# Side-chain preferences of a minibinder against a DUF3788 domain-containing protein

A strand-borne tryptophan, flanked by other aromatic residues, marked the site studied on the target, a DUF3788 domain-containing protein from the Terrabacteria group. An 87-residue minibinder met it through an N-terminal loop and two helices. All structures and binding outcomes below were computed predictions, and none was measured.

Target sequence: MDERLRGKGDFSVEEIMAFSARKDDWIDLEKKLNEDYLLEKIIIKDSPSQGWGINYRVGKNSLCYVHPEKTSLFVAFQITEAKMNEIKPFLSEYAWKVWENRYPCGKGGWMWYRLTDTKQIAELRLLLNNKIKPTKK

Starting binder sequence: NNDDDDDDDDNNEDLSPEDRISYGEFLKIKDVLETEMRAMGIDPEAESSRKLRQLVFKELVKAYRKGKLTRPVTRYYLKEYAKILNQ

Co-folded model of the target and the binder:
Amino acid sequence: MDERLRGKGDFSVEEIMAFSARKDDWIDLEKKLNEDYLLEKIIIKDSPSQGWGINYRVGKNSLCYVHPEKTSLFVAFQITEAKMNEIKPFLSEYAWKVWENRYPCGKGGWMWYRLTDTKQIAELRLLLNNKIKPTKK
Amino acid sequence: NNDDDDDDDDNNEDLSPEDRISYGEFLKIKDVLETEMRAMGIDPEAESSRKLRQLVFKELVKAYRKGKLTRPVTRYYLKEYAKILNQ
């Protein structure tokens, strides 16, 4: 398991993001999501299992949860099978493997998506756009 | 303790109330399940364990909603579904 940001205190958003070698990818993802939504950010304090992170919200709805790891970004979100099927032809083999490995609940489940490559930003954006339709287009 | 348990407020996708759990609930159930799998010598990240993990996770969501998420219940479902899957 890759290293997570731990510790008591008050880390800023920038400090949380800077923990990961993927900080630039995270900044790019956030920029693109701000083009799509009126985002709010909520700092997730160091939880025993997941460490520090950021919850991105659209109004009262959670879009996703991002936890920095030393070498990657871990992105968690709940999505329905129907929404996954709508974009099936556009998803990579990796995204389908994450879906196959989901934590199922009802007619959907929690995706546990690990961003390790800049090229995955476009795919993650597609997934999130289908979970919650963009409000700025 | 300033957070006021607001990790439960993040569920507004197109899911019925019975089909959704919050991120905090998801993490609690995941942690209990995977801790018990490891205690039984089962790697929760292995492809060979995927179906077992998923079937038991669904049972534990139900157990959690009834206030019955415990280690003995988790182990019970892991043993029962492992038998079913090895037939």
């Amino acid at each position: 398991m890759d290293e997570r940001l731990r510790g008591k205190g008050d880390f800023s958003v920038e400090e949380i993001m800077a923990f990961s070698a993927r900080k630039d990818d995270w900044i790019d993802l956030e920029k693109k999501l701000n083009e799509d939504y009126l985002l709010e950010k909520i700092i997730i304090k160091d939880s025993p299992s997941q460490g520090w992170g950021i919850n991105y919200r659209v109004g009262k709805n959670s879009l996703c949860y991002v936890h920095p790891e030393k070498t990657s970004l871990f992105v968690a979100f709940q999505i329905t099978e129907a929404k996954m099927n709508e974009i099936k032809p556009f998803l990579s083999e990796y995204a389908w493997k994450v879906w196959e490995n989901r934590y199922p609940c009802g007619k959907g489940g929690w995706m546990w998506y690990r961003l390790t490559d800049t090229k995955q930003i476009a795919e993650l954006r597609l997934l999130l756009n289908n979970k919650i339709k963009p409000t700025k287009k | 303790n300033n957070d006021d348990d607001d990790d439960d407020d993040d569920n507004n996708e197109d899911l019925s109330p019975e089909d959704r759990i919050s991120y905090g609930e998801f993490l609690k159930i995941k942690d209990v399940l995977e801790t018990e799998m490891r205690a039984m010598g089962i790697d929760p990240e292995a492809e060979s364990s995927r179906k077992l993990r998923q079937l038991v996770f669904k049972e534990l969501v139900k157990a959690y909603r009834k206030g019955k998420l415990t280690r003995p219940v988790t182990r019970y479902y892991l043993k029962e579904y492992a038998k079913i899957l090895n037939q």

Each design introduced mutations into the incumbent, the best binder up to that point, and was compared with it.

## The aromatic face and its approach

Design 1, L27F+F57A, changed the binder's Leu27, which touched target Gln50 and Trp112, and Phe57, which covered target Tyr103 and Pro104. The predicted grip loosened. Phe27 additionally reached target Phe74, but Ala57 lost Pro104 and the binder moved. Removing the ring at 57 may have cost more than adding one at 27 returned.

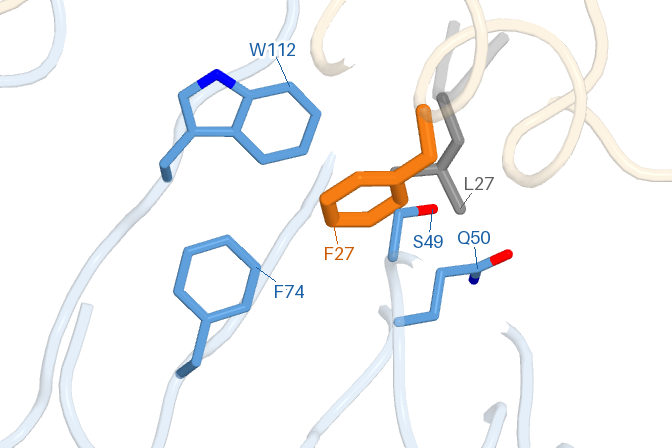
L27F near target Ser49, Gln50, Phe74 and Trp112, with the old side chain gray, the new one orange and target residues blue. The close-ups each come from a single predicted structure, whose polar contacts are dashed; some don't hold up in repeat predictions, and the text doesn't count them.

Design 2, R20Y+I21L, altered two binder loop residues: Arg20 grazed target Gln78 and Cys105, and Ile21 lay against Cys105 and Trp110. The modelled complex appeared more stable and became the incumbent. Tyr20 remained peripheral, while Leu21 kept the packing and added backbone hydrogen bonds to target Gln78 and Trp110. Moving the branch away from the backbone may have let the loop settle closer, although neither mutation was tested alone.

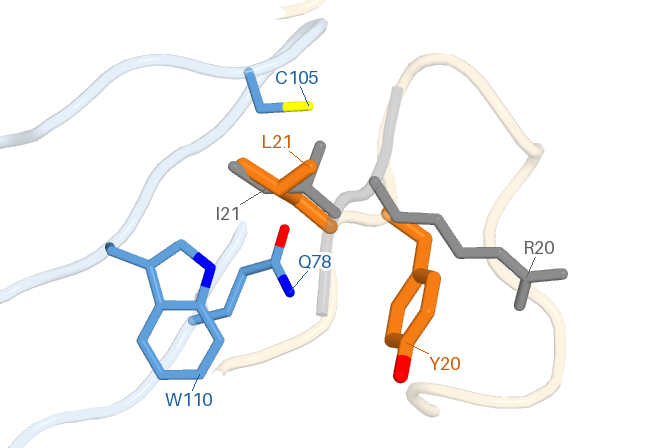
I21L and R20Y beside target Gln78, Cys105 and Trp110.

Design 3, Y23L+R65L, replaced the binder's Tyr23, which touched target Tyr65, Ala76 and Trp110 and hydrogen-bonded to His67, and Arg65, which skimmed target Cys105. Predicted binding dropped. Leu23 kept the packing and gained a backbone hydrogen bond to Tyr65 but lost His67, while Leu65 had no lasting contact. The binder was displaced and Leu21 lost its backbone bonds, suggesting that Tyr23 helped position the loop.

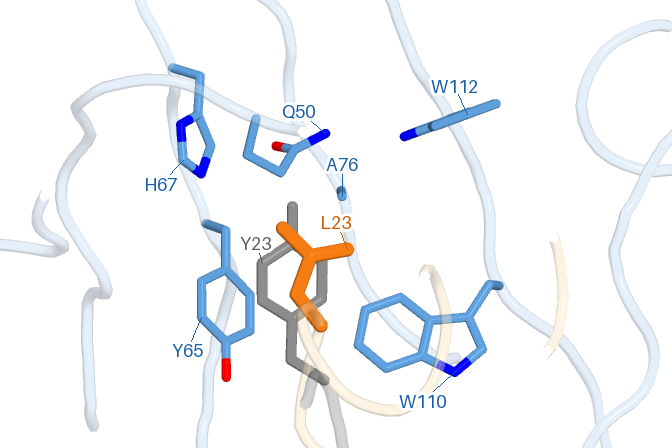
Y23L among target Tyr65, His67, Ala76, Trp110 and Trp112.

## The N-terminal loop

Design 4, D14L, replaced a binder aspartate that had no persistent target contact in the incumbent. The mutation produced tighter predicted binding and was carried forward. Leu14 rested against target Asn61 and Ile132, and binder Leu15 regained contact with target Gln78. A nonpolar side chain probably buried surface that a well-solvated carboxylate had left exposed.

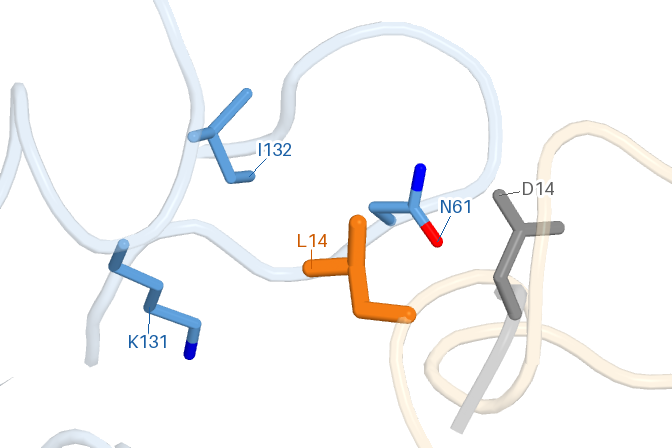
D14L beside target Asn61, Lys131 and Ile132.

## The loop–helix junction

Design 5, E18Q+Y23N, changed the binder's Glu18, at the fringe of target Cys105 and Gly106, and Tyr23, which now also touched Trp112. Predicted affinity decreased sharply. Gln18 remained marginal, and Asn23 retained target Tyr65 and Trp110 but lost Ala76, Trp112 and the His67 bond. A short amide probably could not fill this aromatic pocket.

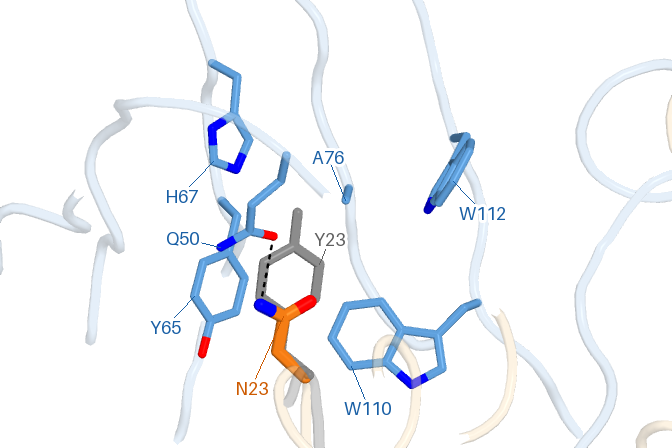
Y23N among target Tyr65, His67, Ala76, Trp110 and Trp112.

Design 6, L21F+Y23F, substituted the binder's Leu21, held by target Gln78, Cys105 and Trp110, and removed the hydroxyl of Tyr23, partner of target His67. Predicted binding was greatly diminished. Phe23 kept the ring contacts without the hydrogen bond, Phe21 touched only Cys105, and the binder sat differently. Crowding at 21, the missing hydroxyl or both could have been responsible.

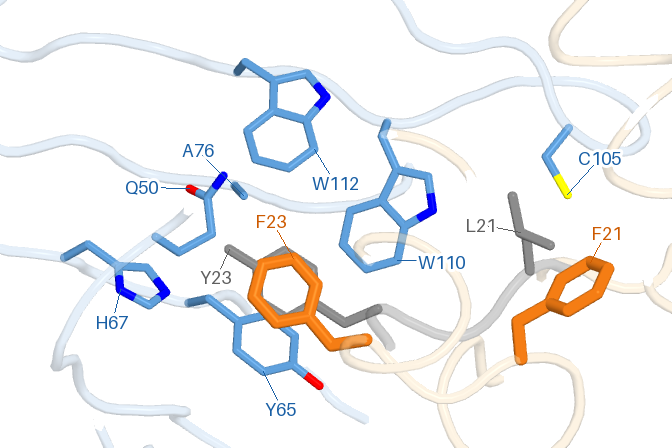
Y23F and L21F near target Tyr65, His67, Cys105 and Trp110.

Design 7, Y23Q, changed only the binder tyrosine seated among the target's aromatic residues. The modelled grip loosened greatly. Gln23 still touched target Tyr65 and Trp110 but missed Ala76, Trp112 and His67, and binder Leu21 no longer packed against Trp110. This isolated position 23 as important, apparently because a flexible amide could replace neither the broad ring nor its hydrogen bond.

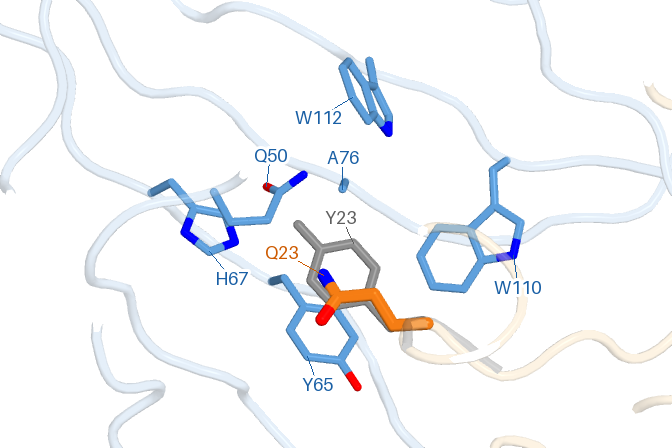
Y23Q among target Tyr65, His67, Ala76, Trp110 and Trp112.

Design 8, E18T+L21N, altered the binder's peripheral Glu18 and the Leu21 that lay against target Cys105 and Trp110. The predicted complex appeared far less stable. Thr18 made no lasting contact, and Asn21 hydrogen-bonded to Trp110 but lost the packing and backbone bonds as the binder moved. A polar contact seemed a poor exchange for leucine's nonpolar fit.

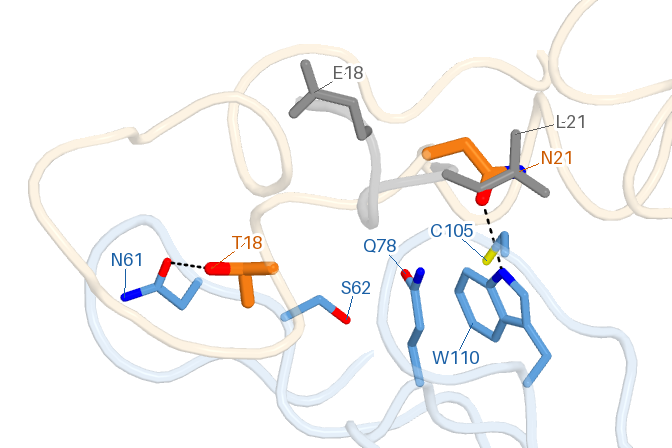
L21N and E18T near target Asn61, Ser62, Gln78, Cys105 and Trp110.

## The Tyr103–Pro104 ridge

Design 9, F57I, replaced the binder's second-helix phenylalanine over target Tyr103 and Pro104. Predicted binding fell steeply. Ile57 touched both residues, yet the binder was repositioned, its Asp19 left target Lys107, and Leu21 lost its backbone bond to Trp110. The flat ring may have set the docking angle in a way that a branched aliphatic group could not.

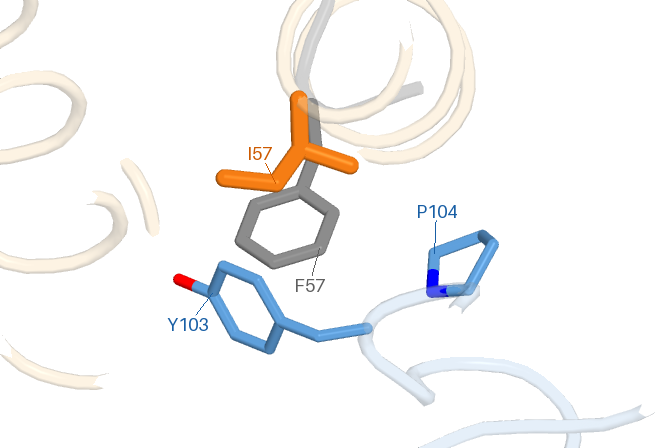
F57I against target Tyr103 and Pro104.

## The loop and first helix

Design 10, L14Q+L21N, put amides in place of the binder's Leu14, beside target Asn61 and Ile132, and Leu21, beside Cys105 and Trp110. The pair produced looser predicted binding. Gln14 had no steady partner. Asn21 this time kept Cys105 and the Gln78 backbone bond, and it hydrogen-bonded to Trp110 without packing against it. Lost nonpolar burial at either position plausibly contributed.

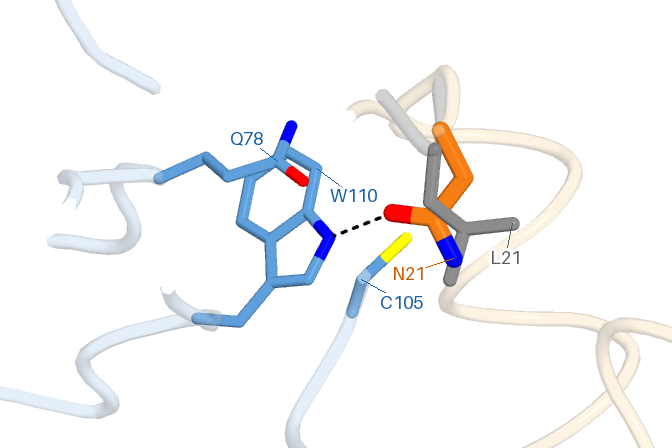
L21N beside target Gln78, Cys105 and Trp110.

Design 11, L21S+Y23R, replaced the binder's Leu21 and Tyr23, both of which touched target Trp110. Predicted affinity decreased greatly. Ser21 kept target Gln78 and Cys105 but lost Trp110. Arg23 kept Tyr65, Trp110 and a hydrogen bond to His67 but lost Ala76 and Trp112. The His67 bond therefore seemed insufficient without the surrounding packing.

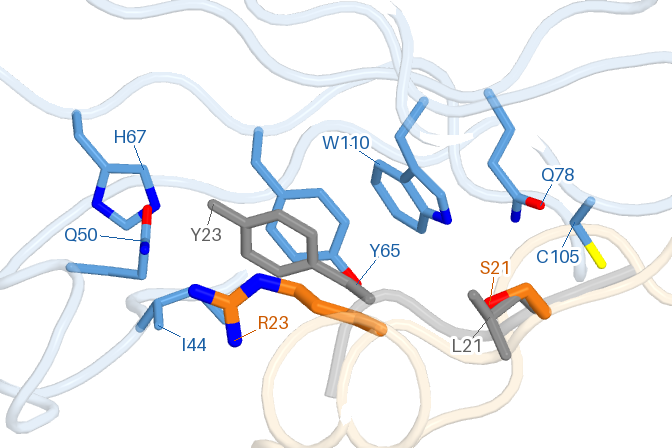
Y23R and L21S near target Tyr65, His67, Gln78, Cys105 and Trp110.

Design 12, L14D+K30A, reverted the binder's Leu14, which touched target Asn61 and Ile132, and shortened Lys30, which lay along Tyr103 and Trp112. Predicted binding was roughly preserved, and the incumbent was retained. Asp14 lost its contacts, and Ala30 kept only Tyr103. Given the earlier benefit of Leu14, K30A may have offset the reversion, but the contacts did not explain how.

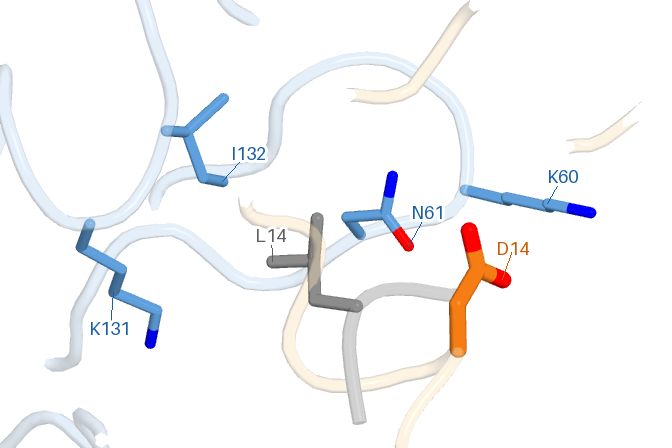
L14D near target Lys60, Asn61, Lys131 and Ile132.

## The margins and second helix

Design 13, L15F+K58R, changed the binder's Leu15, against target Gln78, and Lys58, against Pro104. The predicted grip tightened, making this the incumbent. Phe15 spread across target Gln78, Ile79 and Thr80. Arg58 kept Pro104 and hydrogen-bonded to the Gly106 backbone, despite approaching the positively charged Arg102. The wider ring, the added bond or both may have helped.

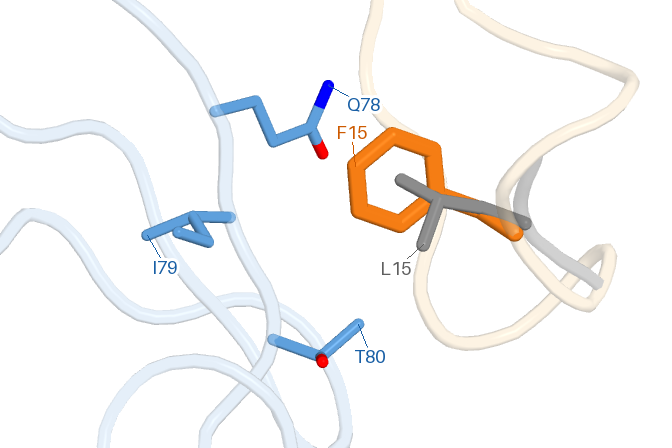
L15F along target Gln78, Ile79 and Thr80.

Design 14, Q54L+R65Y, replaced the binder's Gln54, which touched target Pro104 and hydrogen-bonded to the backbone of Glu100 and Arg102, and the peripheral Arg65. The modelled complex appeared much less stable. Leu54 touched target Asn101, Tyr103 and Pro104 but formed neither bond, and Tyr65 of the binder had no lasting contact. Covering backbone polar groups without pairing them was a likely cost.

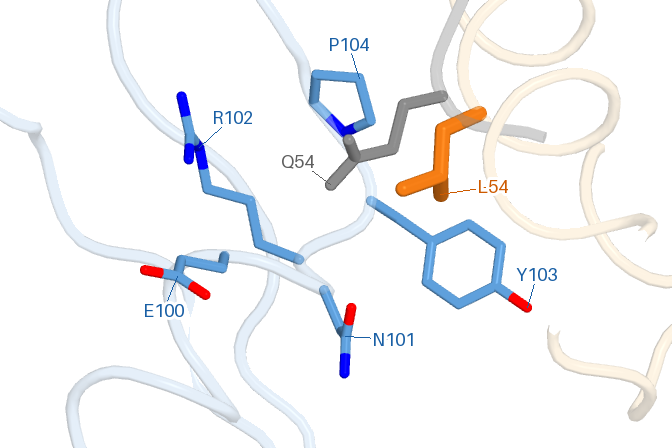
Q54L beside target Glu100, Asn101, Arg102, Tyr103 and Pro104.

Design 15, L27E+R58L, changed the binder's Leu27, beside target Gln50 and Trp112, and Arg58, which engaged Pro104 and Gly106. Predicted binding dropped. Glu27 kept Gln50 and hydrogen-bonded to target Ser47 and Ser49 but left Trp112, while Leu58 kept only Pro104. The serine bonds and relief from Arg102 repulsion apparently did not repay those losses.

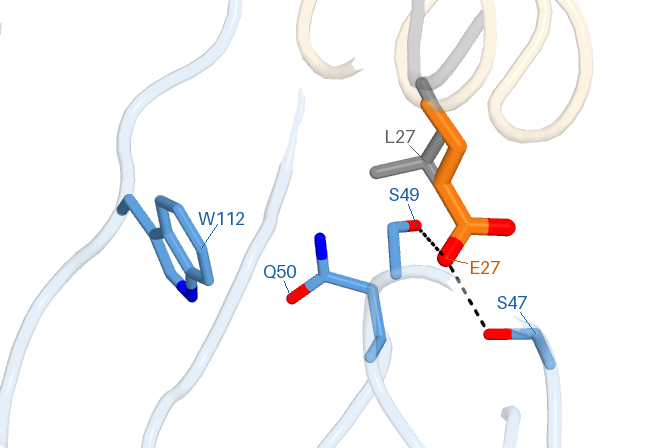
L27E near target Ser47, Ser49, Gln50 and Trp112.

## The loop and the Pro104 flank

Design 16, E18Y+Y20R, altered the binder's Glu18, which brushed target Cys105 and Gly106, and reverted Tyr20, which brushed Gln78 and Cys105. The pair produced looser predicted binding. Both replacements stayed marginal, and binder Leu14 lost a contact with target Lys131. The local contacts offered little explanation, though added positive charge near the target's lysines may have been unfavorable.

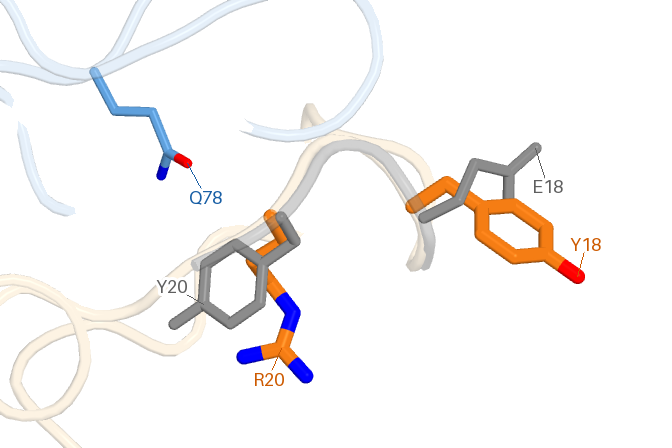
E18Y and Y20R near target Gln78.

Design 17, L21F+Q54H, replaced the binder's Leu21, next to target Trp110, and Gln54, bonded to the Glu100 and Arg102 backbone. Predicted affinity decreased sharply. Phe21 kept target Gln78 and Cys105 but again lost Trp110. His54 touched Arg102 and Pro104 without glutamine's hydrogen bonds, and binder Arg58 lost its bond to Gly106. Both rings probably fitted poorly, but their effects could not be separated.

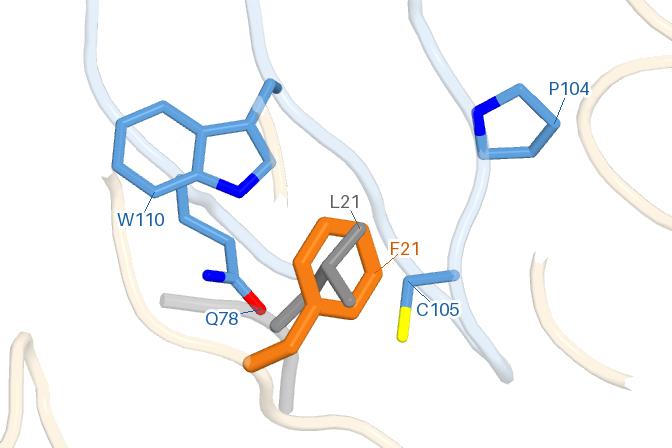
L21F near target Gln78, Pro104, Cys105 and Trp110.

## The preferred interface

Design 13 was the best overall, carrying D14L+L15F+R20Y+I21L+K58R. It was predicted to bind far better than the starting binder, and its interface was modelled with confidence.

Final binder sequence: NNDDDDDDDDNNELFSPEDYLSYGEFLKIKDVLETEMRAMGIDPEAESSRKLRQLVFRELVKAYRKGKLTRPVTRYYLKEYAKILNQ

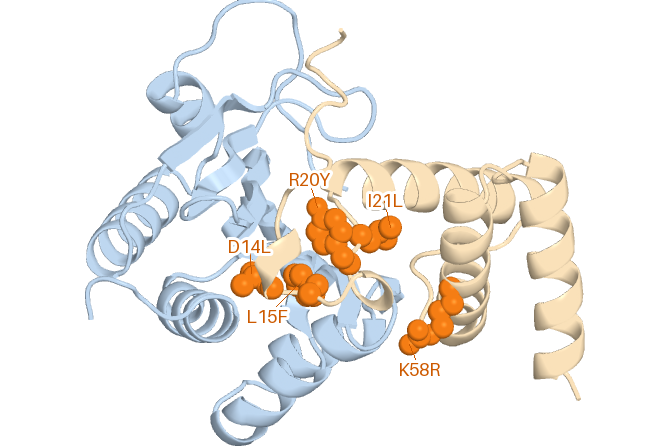
The final complex, with the target pale blue, the binder pale orange and side chains differing from the start as orange spheres.

The predictions favored a binder anchored on the target's aromatic face: tyrosine at 23, filling the pocket by Tyr65, Ala76, Trp110 and Trp112 while bonding to His67, and phenylalanine at 57 over Tyr103 and Pro104. Single mutations supported both. Paired mutations pointed to leucine at 21, beside target Cys105 and Trp110, and glutamine at 54, bonding to the target backbone. Binder Phe26, Glu34, Arg50 and Arg53 also lined the interface but were not varied.

At the margins, the predictions favored leucine at binder position 14 near target Ile132. Less certainly, they favored phenylalanine at 15 along Gln78 to Thr80, tyrosine at 20, leucine at 27 against Trp112, and arginine at 58 reaching Gly106. They argued against replacing the ring at 23 or 57, placing polar or aromatic residues at 21, giving up the hydrogen bonds at 54, and trading tryptophan packing for extra polar contacts.